Biochemist: A phenylalanine on a target loop lies at the heart of this site, on a PQQ-binding-like beta-propeller repeat protein from Paenibacillus sonchi.

The target sequence is MFICRGDFFQLICVDSAGKEVWTTAVEGFMSQPPIVDINSNVYTVSYKEARGRGYSYLQSFSKEGKENWRIKLEGVLTLPVLSSDGEIVLLLNNTSGWIEKTQVITVTQK

The starting nanobody is DVQLVESGGGLVQPGGSLRLSCAASESGFSRYAMAWYRQGPGEQRELVAVIFTVNLTTYADSVKGRFTISRDNAKNMVYLLMSNLRPEDTAVYYCNRNEDGPWGQGTQVTVSS

In silico complex, binder last:
Amino acid sequence: MFICRGDFFQLICVDSAGKEVWTTAVEGFMSQPPIVDINSNVYTVSYKEARGRGYSYLQSFSKEGKENWRIKLEGVLTLPVLSSDGEIVLLLNNTSGWIEKTQVITVTQK
Amino acid sequence: DVQLVESGGGLVQPGGSLRLSCAASESGFSRYAMAWYRQGPGEQRELVAVIFTVNLTTYADSVKGRFTISRDNAKNMVYLLMSNLRPEDTAVYYCNRNEDGPWGQGTQVTVSS
């Protein structure tokens, strides 16, 4: 079993004794605590701004710290939670415009 | 042409609190993510906290739960509220846009037992 945390761009995962197992870089500033599924896959939500636009990244990493996949969405991703079926559920807040909009995003892994 | 003036530093006992201020002299402040950095003796400047143009903040692992970044766009101000200060927080603190740019003189924070 291991526990993961974020330090800006760094995803840091440690064992039960607190010893670093691996560290890897994520795309943006980590904006939520990372979550770990039953198979020890790790999911990160990060955010970065450039030229007046903001993008969130949902990235998945194997138990060895290798990136499995990533998704880029304009706006701020929050939540995230794992469903009983292993789907990742998030909220997307879009900040482009005067009216803030919130969407529920569900990511299915196959 | 953006000038950044940090203030509010000082000498404080461990466990104490300080509020740092960063004043920007030019318009356009509200369009940028803003950050606090710090540089301890003999160390490289390190990122401490970021506040984005949206309602989102992030913090260095070493300060989470103790420091709070905030901004007042009407006054062109950024703040860093530091609580439960430790000797390792001793540094010159700088504010800047969340990237390279001209640096101010900074404000010294010294946490002395």
């Amino acid at each position: 079993m291991f526990i993961c945390r974020g330090d800006f761009f760094q995803l840091i995962c440690v064992d039960s004794a607190g010893k670093e197992v691996w560290t890897t870089a994520v795309e943006g500033f980590m904006s939520q605590p990372p979550i770990v599924d039953i198979n020890s896959n790790v999911y990160t939500v990060s955010y970065k701004e450039a030229r007046g636009r903001g993008y969130s990244y949902l990235q998945s990493f194997s138990k060895e710290g290798k990136e499995n996949w990533r998704i880029k969405l304009e706006g701020v991703l929050t939540l995230p939670v794992l469903s009983s079926d292993g789907e990742i559920v998030l909220l997307l807040n879009n900040t482009s415009g005067w009216i803030e909009k919130t969407q529920v995003i569900t990511v299915t892994q196959k | 042409d953006v000038q950044l003036v940090e203030s509010g530093g000082g000498l404080v006992q461990p466990g104490g609190s300080l509020r740092l201020s960063c004043a920007a002299s030019e318009s356009g402040f509200s369009r940028y993510a803003m950050a606090w950095y710090r540089q301890g003796p003999g160390e490289q400047r390190e990122l401490v906290a970021v506040i984005f143009t949206v309602n989102l903040t992030t913090y260095a692992d070493s300060v989470k739960g103790r420091f709070t970044i905030s901004r007042d766009n009407a006054k062109n101000m950024v703040y860093l509220l530091m609580s439960n200060l430790r000797p390792e927080d001793t540094a010159v603190y700088y504010c800047n846009r969340n990237e390279d740019g001209p640096w101010g003189q900074g404000t010294q924070v010294t946490v002395s037992s």

Numbering runs sequentially along each chain, with no antibody scheme. How do they meet?

Structural biologist: All the structures and binding outcomes here are computational estimates, and none has been measured. That phenylalanine, target F29, touches binder L47, V50, F52 and N98. The binder's CDR2 loop also covers target F8, S31, Y47, E49 and V76, while its framework reaches target R5 through F8. Each round edits the template, meaning the best design so far.

Biochemist: Round one changes the binder's CDR2: F to I at position 52, T to S at 53 and V to Y at 54. What happens?

Structural biologist: The variant is predicted to bind far worse. In the template, F52 lies against target F29, Y47 and E49, T53 hydrogen-bonds to E49, and V54 meets Y47 and V76. No reliable arrangement emerges afterward, and the three effects cannot be separated.

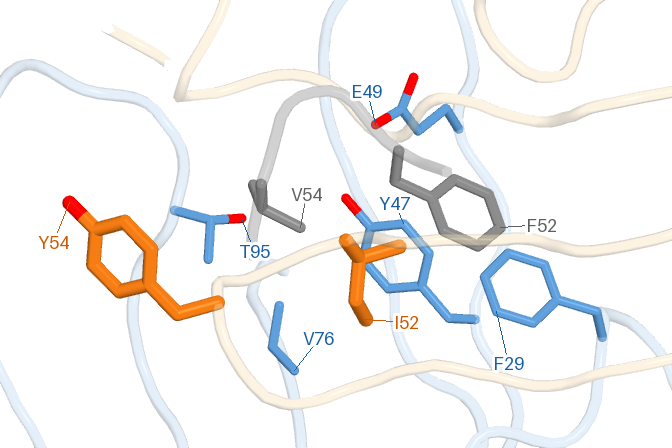
Replacements F to I at 52 and V to Y at 54, old side chains gray and new orange, with target F29, Y47, E49 and V76 in blue. Here and below, any dashes link polar atoms that lie close in one sampled model; only those that persist from model to model count as bonds in the text.

Biochemist: And Y to H at position 32?

Structural biologist: Predicted affinity is essentially unchanged, so tyrosine stays. Neither ring makes a lasting target contact from this CDR1 position.

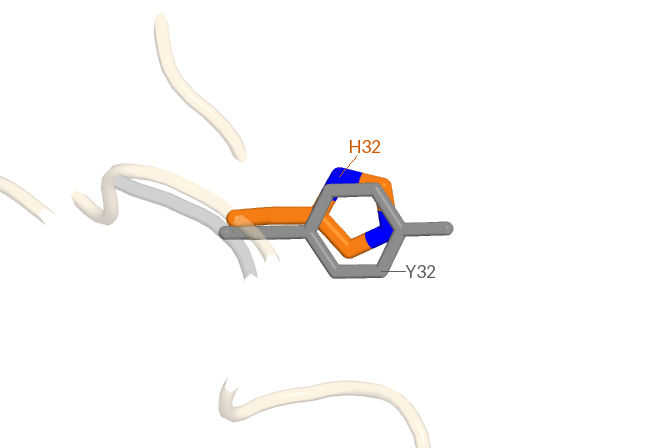
Y to H at 32, with no target residue close enough to draw.

Biochemist: What about T to Y at position 58?

Structural biologist: That is expected to reduce affinity sharply. T58, in CDR2, rests on target F8, whereas the tyrosine variant cannot be placed with confidence. The ring may be too bulky.

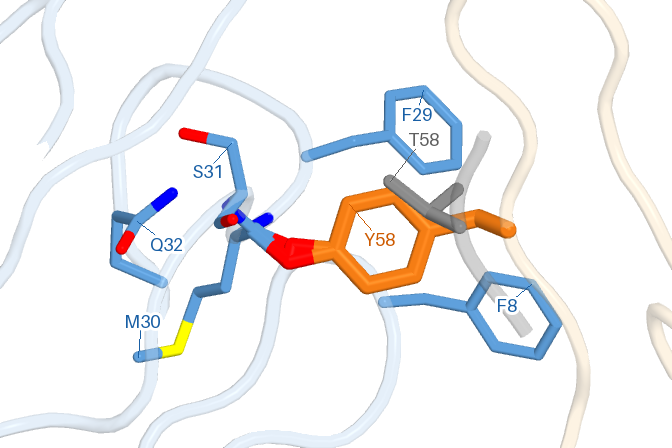
T to Y at 58, beside target F8, F29, M30 and S31.

Biochemist: A to K at position 33, F to L at 52 and T to S at 53?

Structural biologist: This is a much poorer predicted binder, with no dependable pose. A33 in CDR1 only grazes target E49. Lysine could in principle pair with that acid, but it arrives with changes to both CDR2 residues that hold E49.

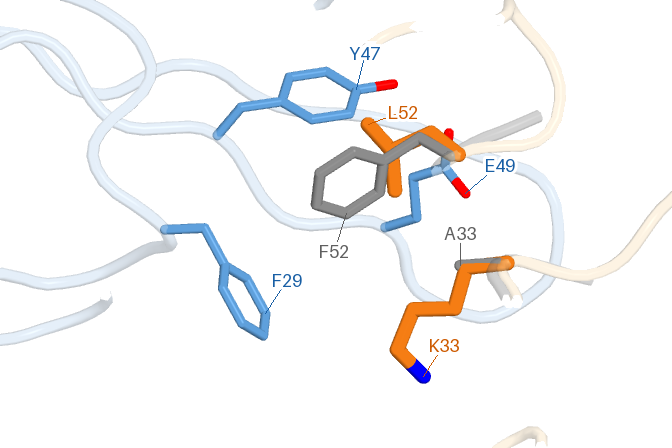
F to L at 52 and A to K at 33, overlaid on the earlier pose with target F29, Y47 and E49.

Biochemist: T to P at position 57, T to S at 58 and G to T at 101?

Structural biologist: Together they are expected to enhance affinity, and this becomes the template. S58 keeps the contact with target F8, adds F29 and hydrogen-bonds to the backbone of M30. P57 brushes target S31, where threonine had no steady partner, and binder L56 gains target V76. Position 101 in CDR3 stays out of steady contact. Shedding a methyl at 58 may allow a closer fit, and proline may stiffen CDR2, but neither is tested alone.

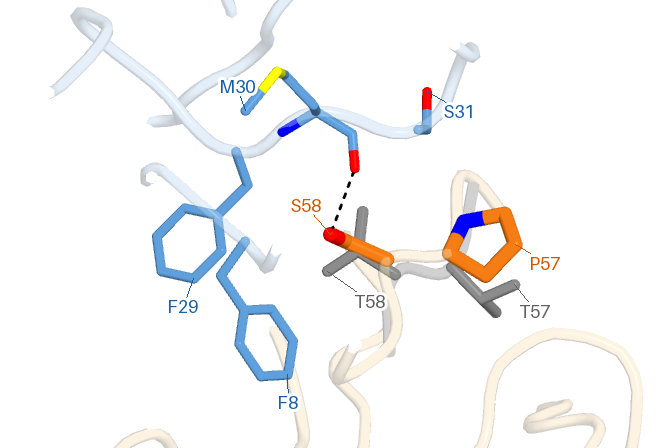
T to S at 58 and T to P at 57, with target F8, F29, M30 and S31.

Biochemist: How does G to N at position 28 fare?

Structural biologist: It is predicted to bind about as well, and glycine is kept. This CDR1 position has no consistent target partner either way.

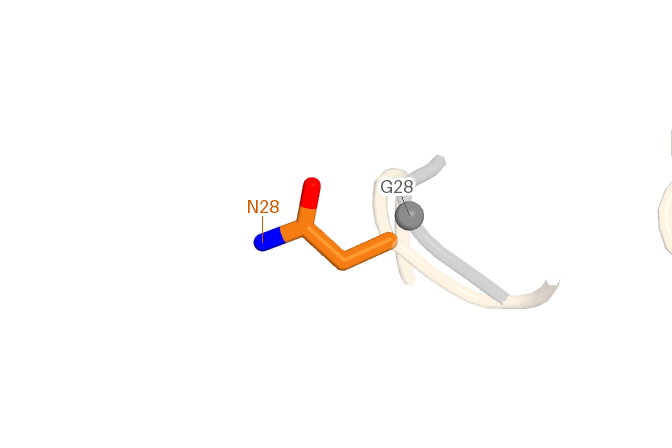
G to N at 28, with no target residue within drawing range.

Biochemist: S to K at position 58?

Structural biologist: It is expected to be a far weaker binder, and its placement is uncertain. A long, charged chain probably cannot fit where serine tucks against target F8, F29 and the M30 backbone.

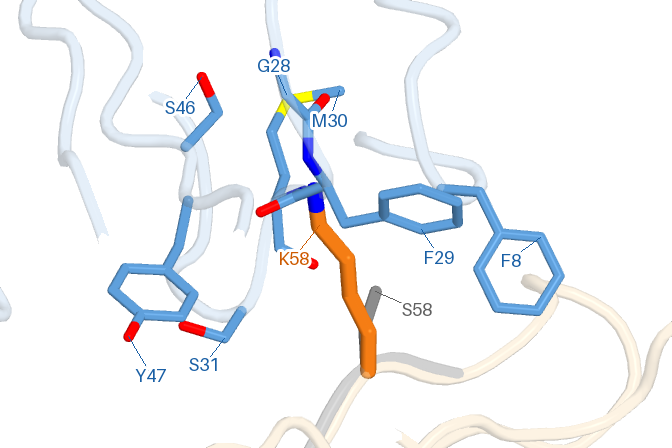
S to K at 58, overlaid on the earlier pose with target F8, F29, M30 and S31.

Biochemist: F to R at position 52?

Structural biologist: This one is predicted to bind much more weakly, with no convincing complex. Although target E49 offers an opposite charge, F29 and Y47 make the surroundings largely aromatic, which likely suits phenylalanine better.

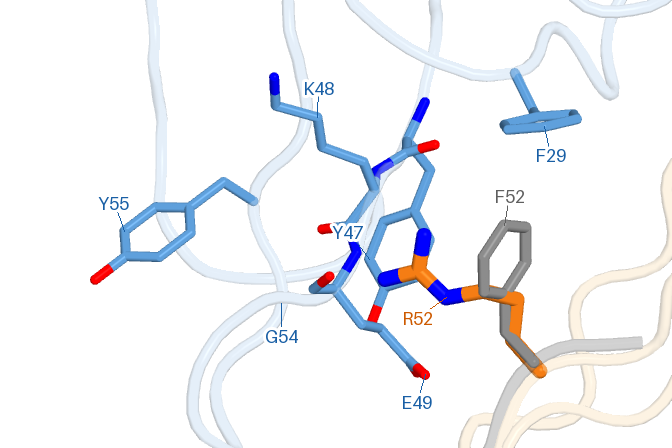
F to R at 52, overlaid on the earlier pose with target F29, Y47 and E49.

Biochemist: Take A to V at position 33, P to F at 57 and S to Y at 58.

Structural biologist: The combination is expected to reduce affinity greatly, and the pose is unresolved. All three side chains grow, near target E49, S31 and F8 respectively. Tyrosine at 58 already fares badly alone, making it a plausible contributor.

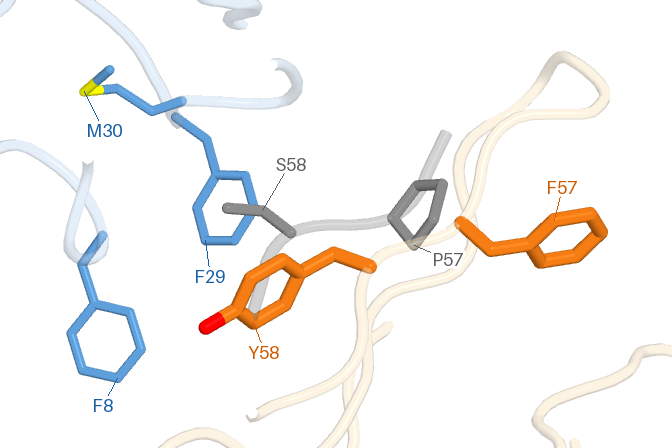
S to Y at 58 and P to F at 57, with target F8, F29 and M30.

Biochemist: Y to H at position 32, E to D at 99 and D to E at 100?

Structural biologist: This variant is predicted to bind better, and all three replacements enter the template. None of these CDR1 and CDR3 residues steadily touches the target, before or after. Elsewhere, binder P57 gains a backbone hydrogen bond to target S31, but the contacts don't explain how the replacements bring that about.

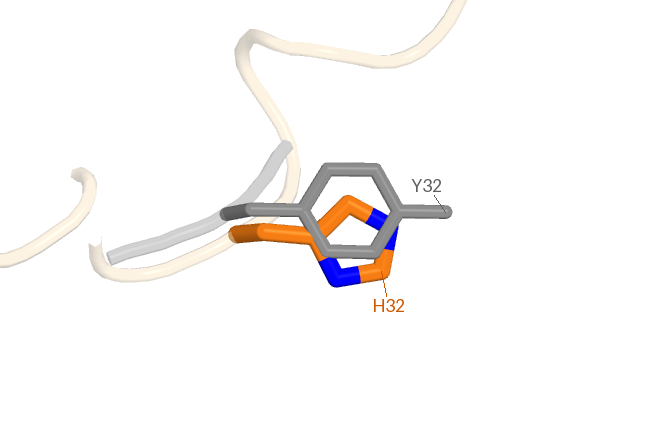
Y to H at 32, with no target residue near enough to show.

Biochemist: V to Y at position 54, S to F at 58 and Y to F at 59?

Structural biologist: That gives a far poorer predicted binder. F58 spreads over target F8, F29, M30, S31 and Y47 but lacks serine's hydrogen bond. Y54 only skims the surface where valine sat against Y47 and V76, and position 59 remains marginal. Binder L56 and P57 also lose their hold on target S31. Touching more residues need not mean fitting better.

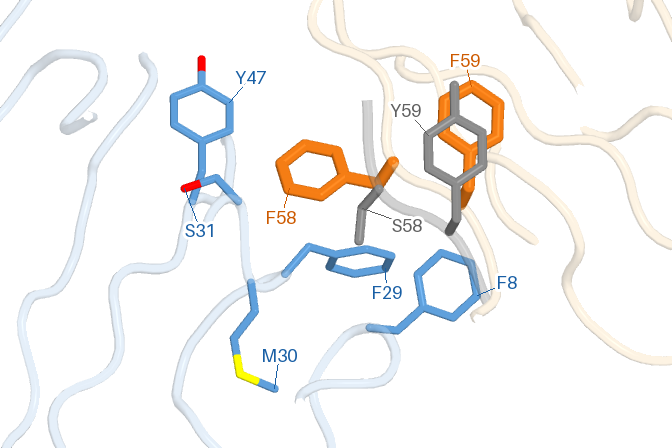
S to F at 58 and Y to F at 59, with target F8, F29, M30, S31 and Y47.

Biochemist: What of A to R at position 33, F to I at 52 and L to V at 56?

Structural biologist: It is predicted to bind much worse, without a trustworthy pose. L56 spans target S31, Y47 and V76. Shortening it while removing the F52 ring may thin the hydrophobic contact, though the arginine could also matter.

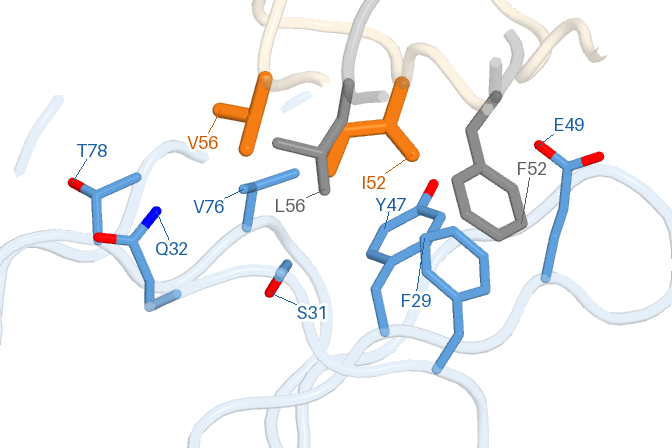
F to I at 52 and L to V at 56, with target F29, S31, Y47 and V76.

Biochemist: V to W at position 54?

Structural biologist: Tryptophan is expected to reduce affinity steeply, and no clear binding mode remains. Valine's place against target Y47 and V76 seems too snug for a large ring, consistent with both rounds containing tyrosine here.

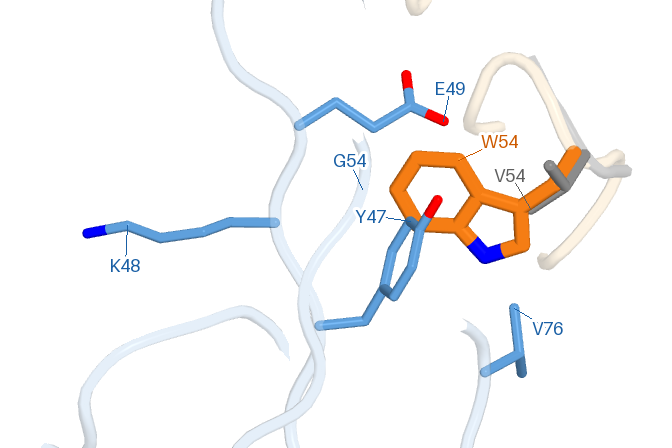
V to W at 54, overlaid on the earlier pose with target Y47, E49 and V76.

Biochemist: And F to L at position 52 by itself?

Structural biologist: It is predicted to bind far more weakly. Leucine still meets target F29 and Y47, but trades E49 for V76 as the binder shifts. Binder T53 loses its hydrogen bonds to E49, though A33 gains one, and binder D61 comes near the like-charged target D7. The phenyl ring apparently helps align the whole interface.

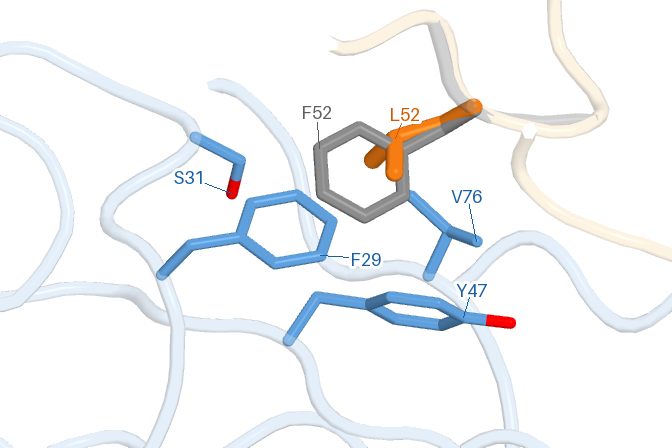
F to L at 52, the old binder overlaid on the new pose, with target F29, S31, Y47 and V76.

Biochemist: V to L at position 50, S to Q at 58 and Y to R at 59?

Structural biologist: A much weaker binder is expected. L50 keeps target F29 and adds F9, but Q58 merely grazes S31 and R59 hardly reaches F29. The hydrogen bonds to target M30 and S31 disappear, as do binder D61's salt bridge to R5 and backbone bond to D7. New packing seemingly cannot repay those polar losses.

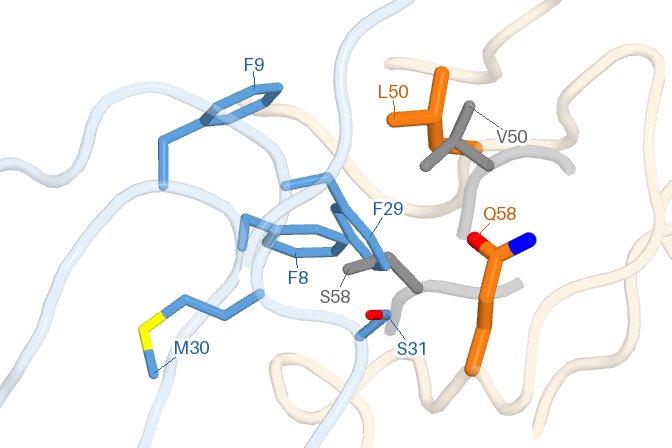
S to Q at 58 and V to L at 50, with target F8, F9, F29, M30 and S31.

Biochemist: F to L at position 52, S to L at 58 and Y to R at 59?

Structural biologist: This is predicted to bind far worse and finds no settled position. It includes the leucine at 52 that is unfavorable alone, and gives up the serine that bonds to target M30.

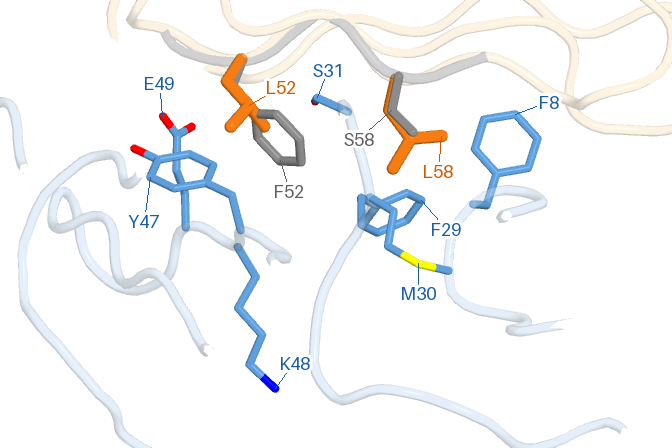
S to L at 58 and F to L at 52, overlaid on the earlier pose with target F8, F29, M30 and Y47.

Biochemist: How about T to R at position 53, L to F at 56 and Y to V at 59?

Structural biologist: It is a much poorer predicted binder. R53 forms a salt bridge with target E49 and bonds to the backbone of target G52, while V59 barely reaches F8. However, F56 loses V76, P57 loses its bond to S31, and S58 lets go of F29 and M30. The gain at one end of CDR2 appears outweighed by losses at the other.

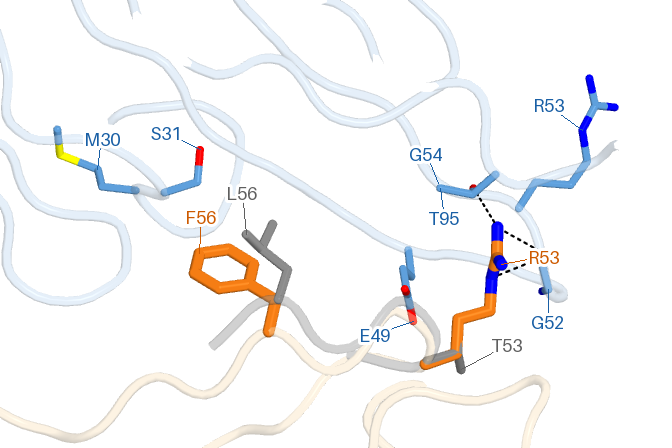
T to R at 53 and L to F at 56, with target M30, S31, E49 and G52.

Biochemist: E to D at position 100?

Structural biologist: Expected affinity stays level, so the template keeps glutamate. Neither acid steadily engages the target, and this reversal suggests position 100 contributes little to the earlier gain.

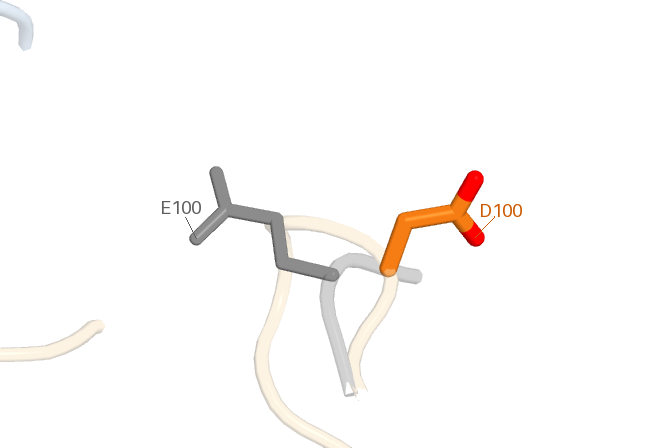
E to D at 100, with no target residue close enough to appear.

Biochemist: N to L at position 98?

Structural biologist: It is predicted to bind more tightly and becomes the template. N98 in CDR3 touches target F29 in the starting design, but no longer does so steadily by this round. Leucine restores the contact, plausibly because a nonpolar chain suits that ring better than an amide.

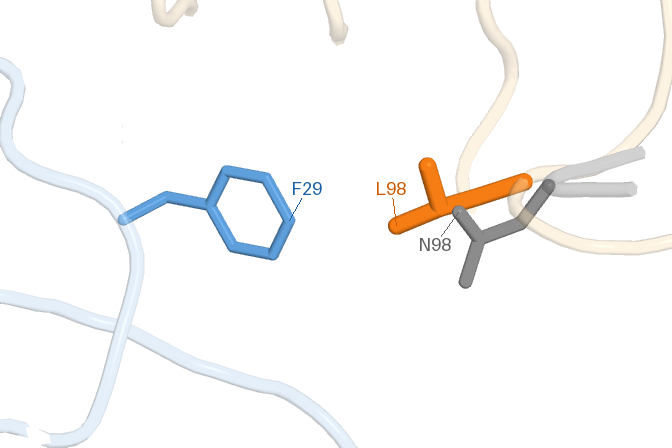
N to L at 98, beside target F29.

Biochemist: Which design comes out best overall?

Structural biologist: The one carrying H32, P57, S58, L98, D99, E100 and T101. It is predicted to bind far better than the start, with a confidently modelled interface.

Its sequence is DVQLVESGGGLVQPGGSLRLSCAASESGFSRHAMAWYRQGPGEQRELVAVIFTVNLPSYADSVKGRFTISRDNAKNMVYLLMSNLRPEDTAVYYCNRLDETPWGQGTQVTVSS

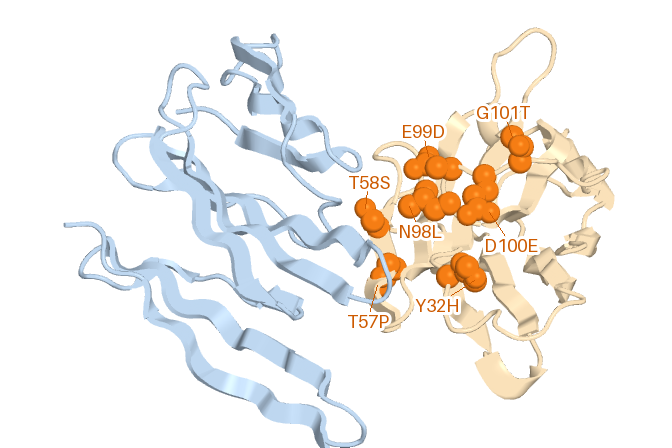
The whole final complex, target pale blue and binder pale orange, with side chains that differ from the start as orange spheres.

Biochemist: So what does this target want from a binder?

Structural biologist: The predictions favor a closely fitted CDR2 over target F8, F29, Y47 and V76. On the binder, that means phenylalanine at 52, compact valine at 54, and aliphatic V50 and L56, joined by L98 from CDR3 and framework L47 and A60. Polar anchors surround them: T53 to target E49, a small serine at 58 to the M30 backbone, the P57 backbone to S31, D61 to R5 and D7, and K64 to the G6 backbone.

They disfavor aliphatic or charged replacements at 52, large rings at 54, and long or bulky side chains at 58. They also argue against adding packing or a salt bridge at the cost of the existing hydrogen bonds.